Side-chain changes in a minibinder against nattectin

The target was the galactose-specific lectin nattectin, from Musca.

Target sequence: MTFTWKVSILFVALVVFGGAGDETSASVVISPRSLGLTVVLGEKQYYVGVSQKVNWFQANYICAARGMSLTAIESEAENENISNYLFANHIDNAGFWISGSDLAAHRQYTWLSSGANFNYTQWTKGQPPTNANNRNHCVSTNNKFEWTSSSCTSEQFFICSRATEPACGAKGSCRYTYNQF

Starting binder sequence: MKIDLDMIPKKDRKKFREALKKFIEAYDAGKFDDMDDIMEEYKDILSFKEMLALLQIFVKYLKQ

Here is the predicted structure of the unmutated complex.
Amino acid sequence: MTFTWKVSILFVALVVFGGAGDETSASVVISPRSLGLTVVLGEKQYYVGVSQKVNWFQANYICAARGMSLTAIESEAENENISNYLFANHIDNAGFWISGSDLAAHRQYTWLSSGANFNYTQWTKGQPPTNANNRNHCVSTNNKFEWTSSSCTSEQFFICSRATEPACGAKGSCRYTYNQF
Amino acid sequence: MKIDLDMIPKKDRKKFREALKKFIEAYDAGKFDDMDDIMEEYKDILSFKEMLALLQIFVKYLKQ
Repeated sequence: MTFTWKVSILFVALVVFGGAGDETSASVVISPRSLGLTVVLGEKQYYVGVSQKVNWFQANYICAARGMSLTAIESEAENENISNYLFANHIDNAGFWISGSDLAAHRQYTWLSSGANFNYTQWTKGQPPTNANNRNHCVSTNNKFEWTSSSCTSEQFFICSRATEPACGAKGSCRYTYNQF
Repeated sequence: MKIDLDMIPKKDRKKFREALKKFIEAYDAGKFDDMDDIMEEYKDILSFKEMLALLQIFVKYLKQ
């Protein structure tokens, strides 16, 4: 099987990374069109950003620029589907930002994308942190696709998602609405 | 930028607008550690729902 990647790898990242040459300080330009993998798994379309590591705030920017959100993972089946996809594409040995955080209230984890509190979880052993001096508030995955709370300013790859559009053509038009803040 | 604050209680709108402005300015300046500190600063000033709304409105700002 030779079609496991659908990657436009060729030149976009190089153009966006225009030189940090002699005339500019070393600053990173964050491109909303960075290279990544796109897949439909179940009822969602995912974008897996693997060209650049970014912090959690920047990952939100990149997902939003694509008309998506950092993904929420709301079931074991969803977690397994994403994990299996990453493994099949040999990108599972990395950390990925997802939309979870307790930034709004410490130790109260919510999915930023939907505003929902966590129900299903897949925390790695010893997570999430419970100590009063904890500075790790943003949720990322590890190489077993288990969740950890990390510093929101740490740089990692990321996963965006959006709901798939319903099939069109039977009734003429299709609309999705996101009604939650 | 115009932001619809109808969901924010009137008594909190000044503080909410102040927090959101600081948050956006820190992001635009690349001062990401400051964004974390802003969340700490306001966690006892704004309600949980207001803090969550701040983050969600910030993401909507980024789409522009």

Nothing here was measured experimentally: the structures and the effects on binding are all computational predictions.

Mutant 1. F32Y, in the binder's second helix, came out ahead of the starting design in the prediction. The phenylalanine had rested against the target's N55 and Q58. Tyrosine kept those contacts and added a hydrogen bond to Q58, while the binder's Y27 also reached Q58. A ring carrying a hydroxyl plausibly suits these polar neighbors, since it can both cover and bond to them. This mutant became the incumbent, the design to which the next mutation was added.

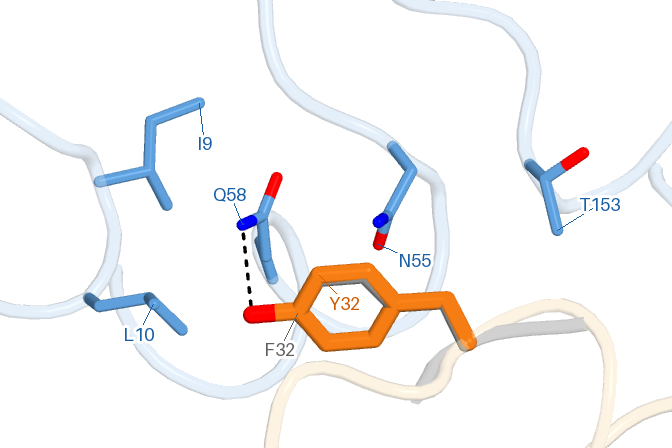
F32Y near the target's N55, Q58 and T153, with the old side chain in gray, the new one in orange and target residues in blue. Each close-up shows one of several predicted models, with close polar atoms joined by dashes; a bond that most other predictions lack is treated as absent in the text.

Mutant 2. M35Y/F48Y was a far poorer predicted binder and was dropped. In the incumbent, M35 of the second helix lay against the target's F57, and F48 of the third helix covered the target's A104, A105 and T110. The mutant could not be placed on the target with confidence, so there were no new contacts to read. Either larger side chain might have crowded the interface.

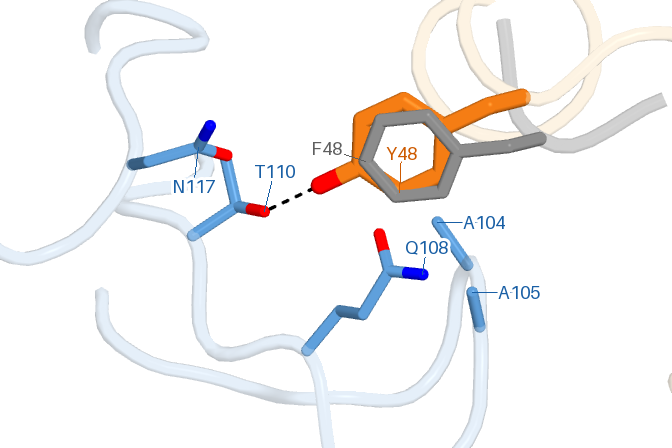
F48Y with the target's A104, A105, Q108, T110 and N117.

Mutant 3. G30I, in the loop between the binder's first two helices, came out behind in the prediction and was discarded. The glycine had no persistent contact with the target, and the mutant's binding position was uncertain. Contacts therefore did not explain the result. Glycine allows backbone angles that branched isoleucine resists, so the turn may have been strained.

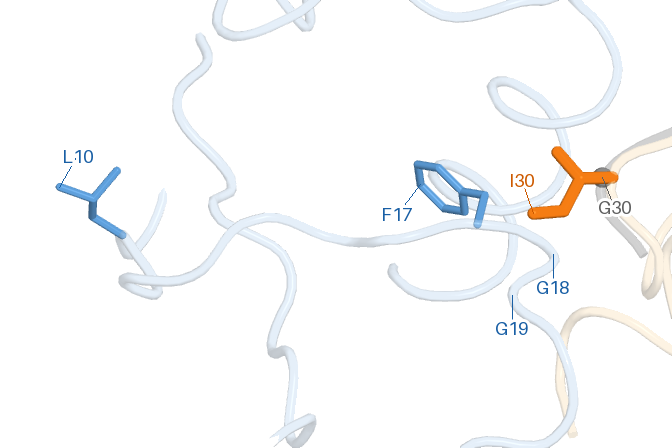
G30I with the target's L10, F17, G18 and G19.

Mutant 4. With L52H, in the third helix, the design was a poorer predicted binder, and the incumbent stayed. Histidine touched the target's G115 just as leucine had. Nearby, the binder's L55 lost the target's L112, and V59 moved from the target's N60 to L112. A flat, polar ring may have fitted this largely nonpolar patch less well than leucine.

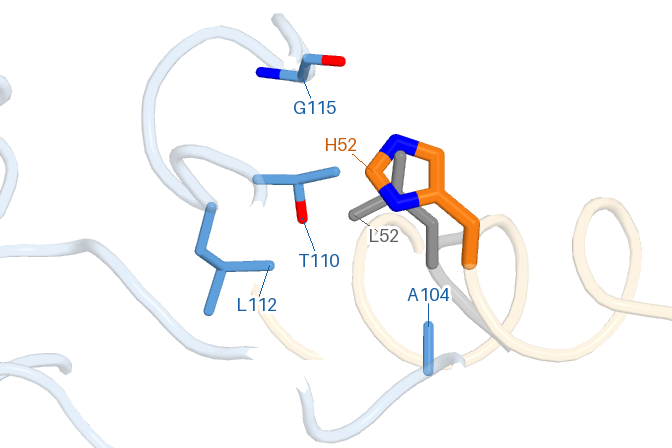
L52H beside the target's A104, T110, L112 and G115.

Mutant 5. The prediction put E40M, in the second helix, ahead, and it became the incumbent. Glutamate had hydrogen-bonded to the target's H106, whereas methionine simply leaned against it. The binder shifted, letting its D36 bond to H106 and its L52 reach the target's A104, although Y32 lost its bond to Q58. The gain may have come from this rearrangement more than from any preference for methionine.

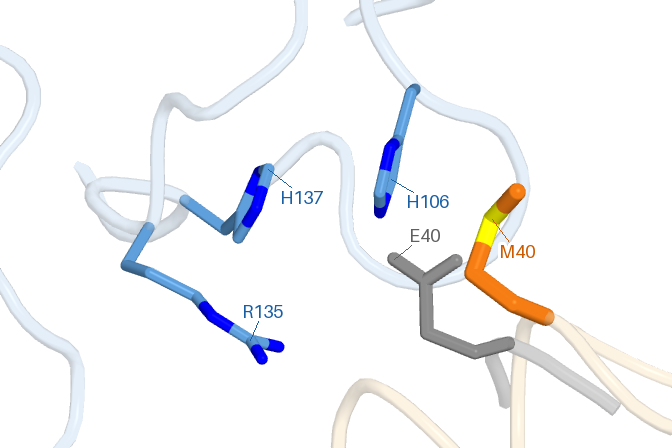
E40M among the target's H106, R135 and H137.

Mutant 6. F48K gave a better predicted binder and was carried forward. Lysine kept the contacts that phenylalanine had made with the target's A104 and A105, gave up T110, and formed hydrogen bonds to Q108 and N117. The binder moved again, restoring the bond from Y32 to the target's Q58. This site mixes small nonpolar residues with amides, which probably favored a side chain with a hydrocarbon stem and a polar tip.

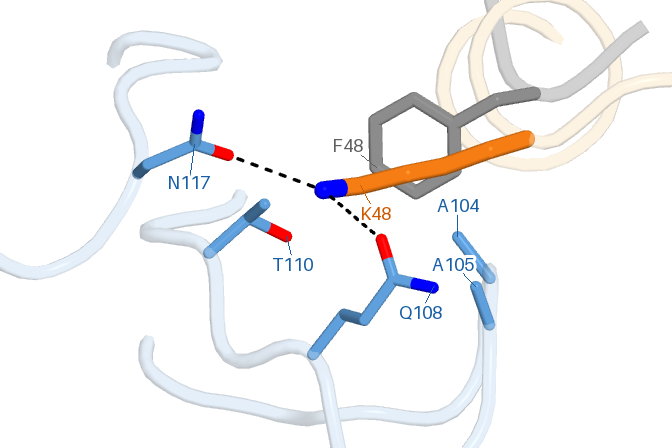
F48K with the target's A104, A105, Q108, T110 and N117.

Mutant 7. D36L/K43R, both in the second helix, came out ahead in the prediction and replaced the incumbent. Aspartate 36 had only grazed the target's L103 and H137, while leucine settled against F57, C152 and T153. Lysine 43 had lacked a lasting contact. Arginine lay along the target's A104, A105 and H106 and hydrogen-bonded to H106 and the backbone of D102. Meanwhile the binder's M40 moved from H106 to H137. Leucine plausibly supplied nonpolar burial, and arginine a broad bonding group for the target loop, but their contributions could not be separated.

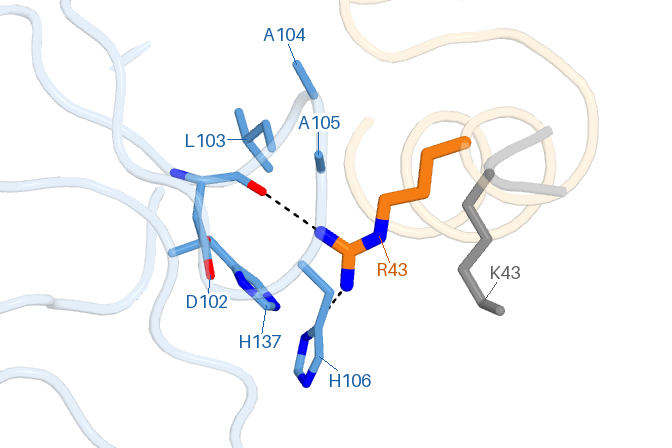
K43R beside the target's D102, L103, A104, A105, H106 and H137.

Mutant 8. K2H, near the binder's N-terminus, came out level in the prediction and was not kept. Neither lysine nor histidine engaged the target consistently, which fitted the lack of effect.

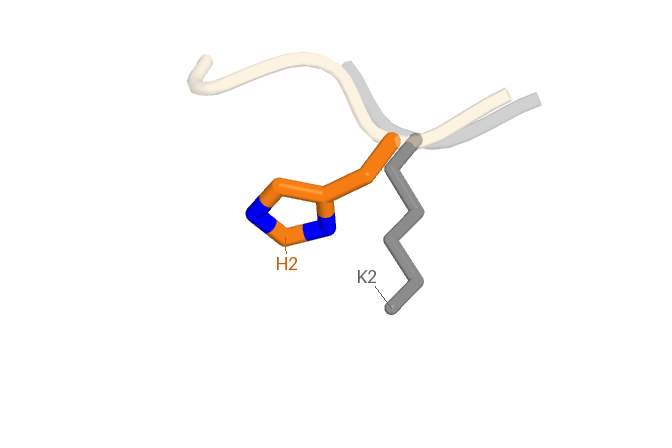
K2H, with no target residue close enough to be drawn.

Mutant 9. Y32I/L52M fell far behind in the prediction and was set aside. Isoleucine 32 still touched the target's N55 and T153 and reached F57, but it could not make tyrosine's hydrogen bond to Q58. The binder's Y27 also lost F57. Methionine 52 kept leucine's contacts with the target's A104 and T110 and added L112. Given mutant 1, removing the tyrosine was the likelier cause, though this pair did not isolate it.

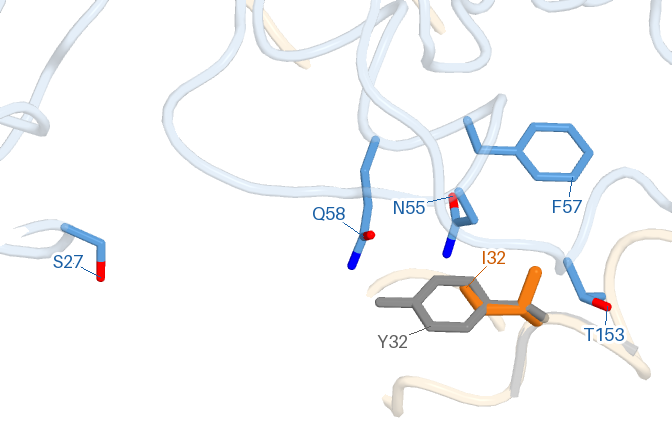
Y32I with the target's N55, F57, Q58 and T153.

Mutant 10. G30I/Q56A was a poorer predicted binder, leaving the incumbent in place. Position 30 had no stable target contact before or after. Q56, in the third helix, had rested on the target's L112 and hydrogen-bonded to its backbone, and the short alanine did neither. The binder shifted, and its Y27 lost the target's F57. Losing the backbone bond may have mattered, but G30I had already been unfavorable alone, so the cost of Q56A remained unknown.

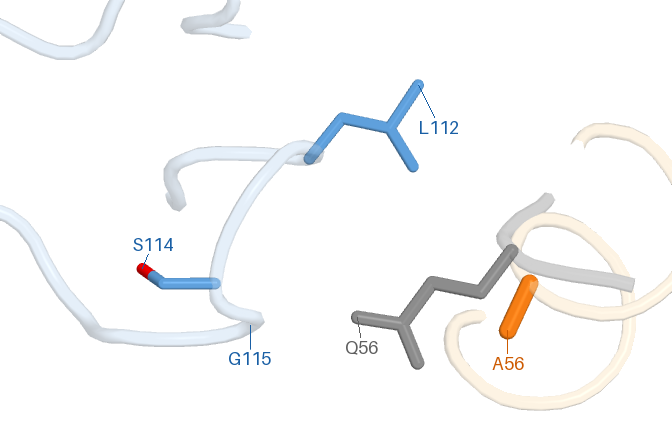
Q56A next to the target's L112, S114 and G115.

Mutant 11. Y27L, in the first helix, made a far poorer predicted binder and was rejected. Tyrosine had lain against F57 and Q58 on a target helix, and leucine held no regular contact at all. The losses spread: the binder's Y32 lost its bond to Q58, and L36 lost F57. The large ring apparently both reached the target and supported its neighbors, which hydrophobic character alone did not achieve.

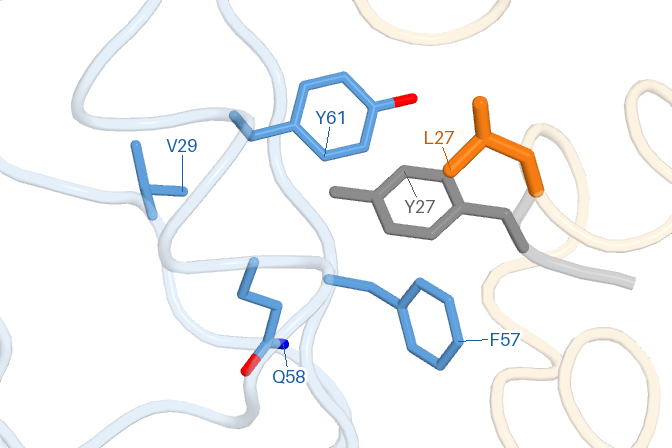
Y27L with the target's V29, F57, Q58 and Y61.

Mutant 12. Y27T/L52H came out far behind in the prediction, and the incumbent stood. Like leucine, threonine 27 failed to keep the tyrosine's contacts with the target's F57 and Q58. The binder shifted, and position 52 exchanged the target's A104 and T110 for L112 and G115. Both positions had already suffered from single mutations, so either or both could have contributed.

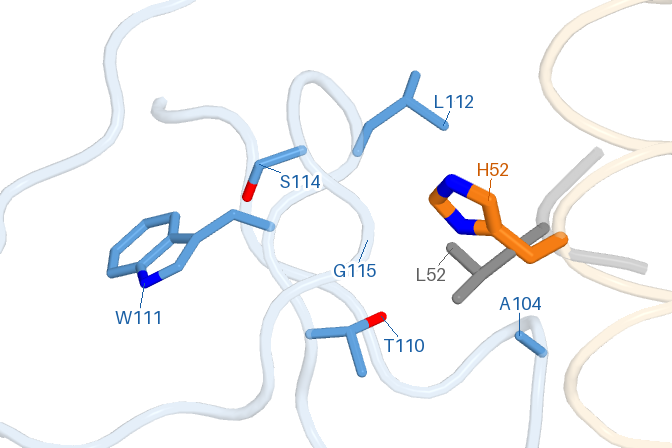
L52H with the target's A104, T110, L112 and G115.

Mutant 13. L62I, late in the third helix, was about as good a predicted binder as the incumbent and was not adopted. Both side chains touched the target's Y61. That contact seemed to accept either branching pattern of an equally sized nonpolar residue.

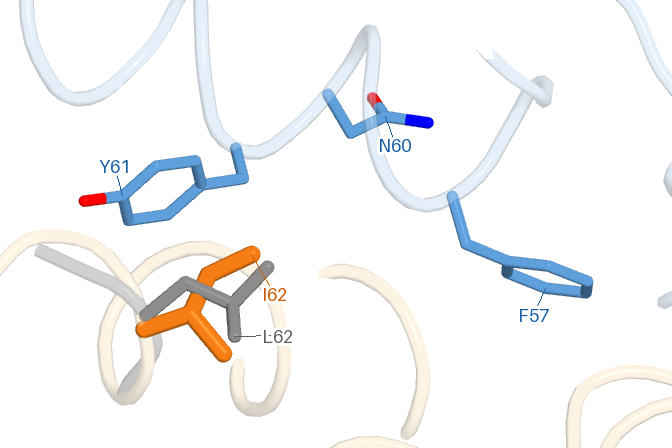
L62I near the target's F57, N60 and Y61.

Mutant 14. M40E/K63A came out ahead in the prediction and became the incumbent. Methionine 40 had been touching the target's H137, and the restored glutamate hydrogen-bonded to H106. Near the binder's C-terminus, alanine 63 kept lysine's contact with the target's A64. The binder's R43 moved its backbone bond from the target's D102 to L103, and D37 lost a salt bridge to the target's R135. The reversal of mutant 5 need not be a contradiction. Glutamate may have fitted better once L36 and R43 were present, or the gain may have come from trimming a charged side chain beside A64.

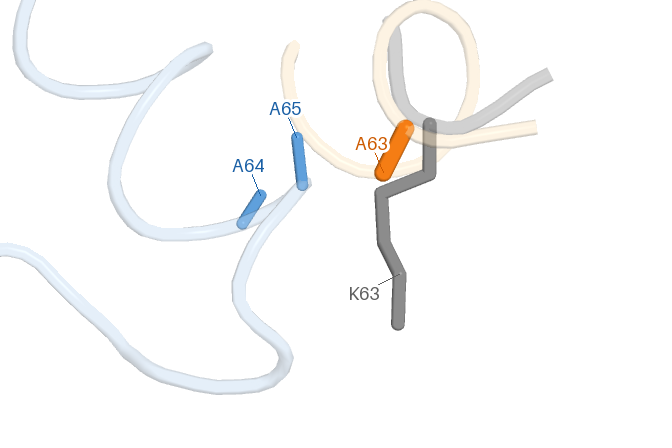
K63A facing the target's A64 and A65.

Mutant 15. K48M/M51Y, both in the third helix, was a far poorer predicted binder and was dropped. K48 had bonded to the target's Q108 and N117, and M51 had rested on A104. No reliable binding position emerged for the mutant. Methionine lacks lysine's polar tip, and tyrosine may have been too bulky beside A104, but neither explanation could be checked.

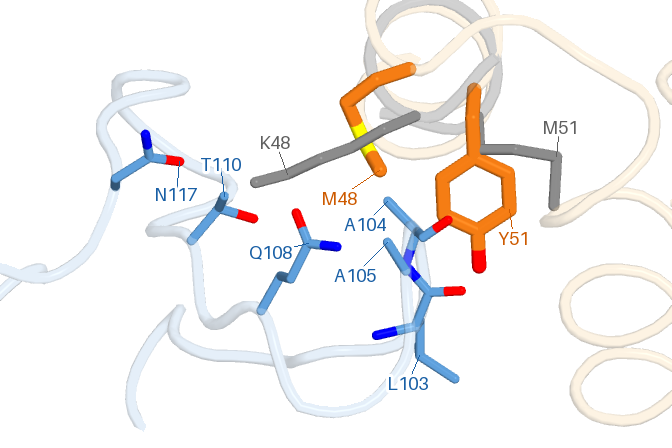
K48M/M51Y laid onto the earlier design's pose, with the target's L103, A104, A105, Q108, T110 and N117.

Mutant 16. D28N, in the first helix, left the prediction essentially unchanged and was not retained. Neither residue kept up any contact with the target, so the negative charge there appeared to matter little.

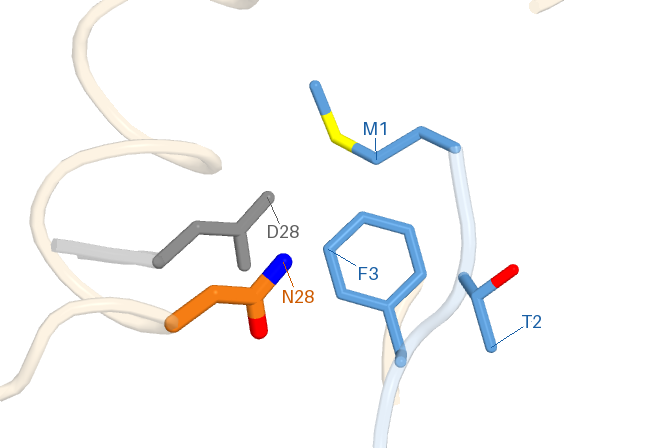
D28N with the target's M1, T2 and F3.

Mutant 17. K48Q came out about even in the prediction, so lysine stayed. Glutamine kept the contacts with the target's A104 and A105 but lost the hydrogen bonds to Q108 and N117. This qualified the lesson of mutant 6, because neither those bonds nor the positive charge seemed essential. A flexible, polar-ended side chain covering the alanines may have been enough.

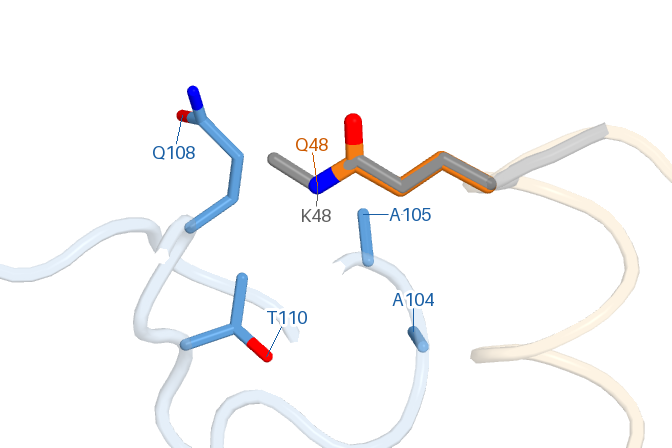
K48Q with the target's A104, A105, Q108 and T110, the old binder laid onto the new pose.

The best design overall was mutant 14, carrying F32Y/D36L/K43R/F48K/K63A relative to the start. It was a far better predicted binder than the starting design, and its interface was modelled with confidence.

Final binder sequence: MKIDLDMIPKKDRKKFREALKKFIEAYDAGKYDDMLDIMEEYRDILSKKEMLALLQIFVKYLAQ

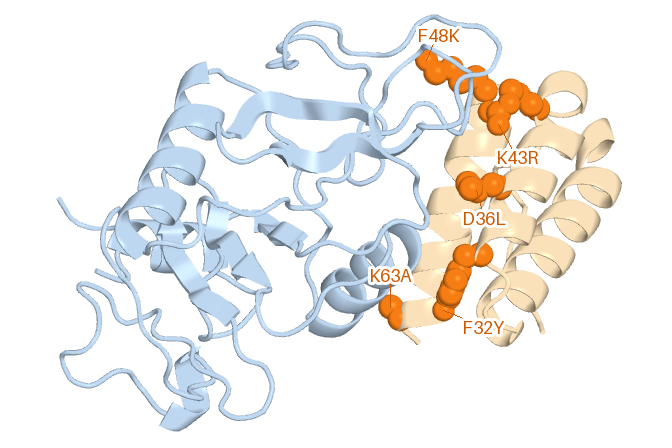
The final complex, with the target in pale blue, the binder in pale orange and the side chains that differ from the start as orange spheres.

Around the target's F57 and Q58, the predictions favored large aromatic side chains at binder positions 27 and 32, with tyrosine at 32 supplying a hydrogen bond. The binder's F23, M35 and L36 completed a nonpolar cover over F57. Along the target loop from D102 to Q108, they favored a flexible, polar-tipped residue at 48, either lysine or glutamine. The best design also had R43 and E40 bonding to the target's H106, although these residues, like L36 and A63, were introduced only in pairs. The binder's M39, M51, L52 and L55 covered the target's L103, A104 and L112, Q56 bonded to the backbone of L112, and position 62 accepted leucine or isoleucine against the target's Y61.

The predictions argued against shrinking Y27, putting histidine at 52 and replacing the loop glycine at 30 with isoleucine. On the weaker evidence of paired mutations, they also discouraged removing the ring at 32 and adding tyrosines among positions 35, 48 and 51.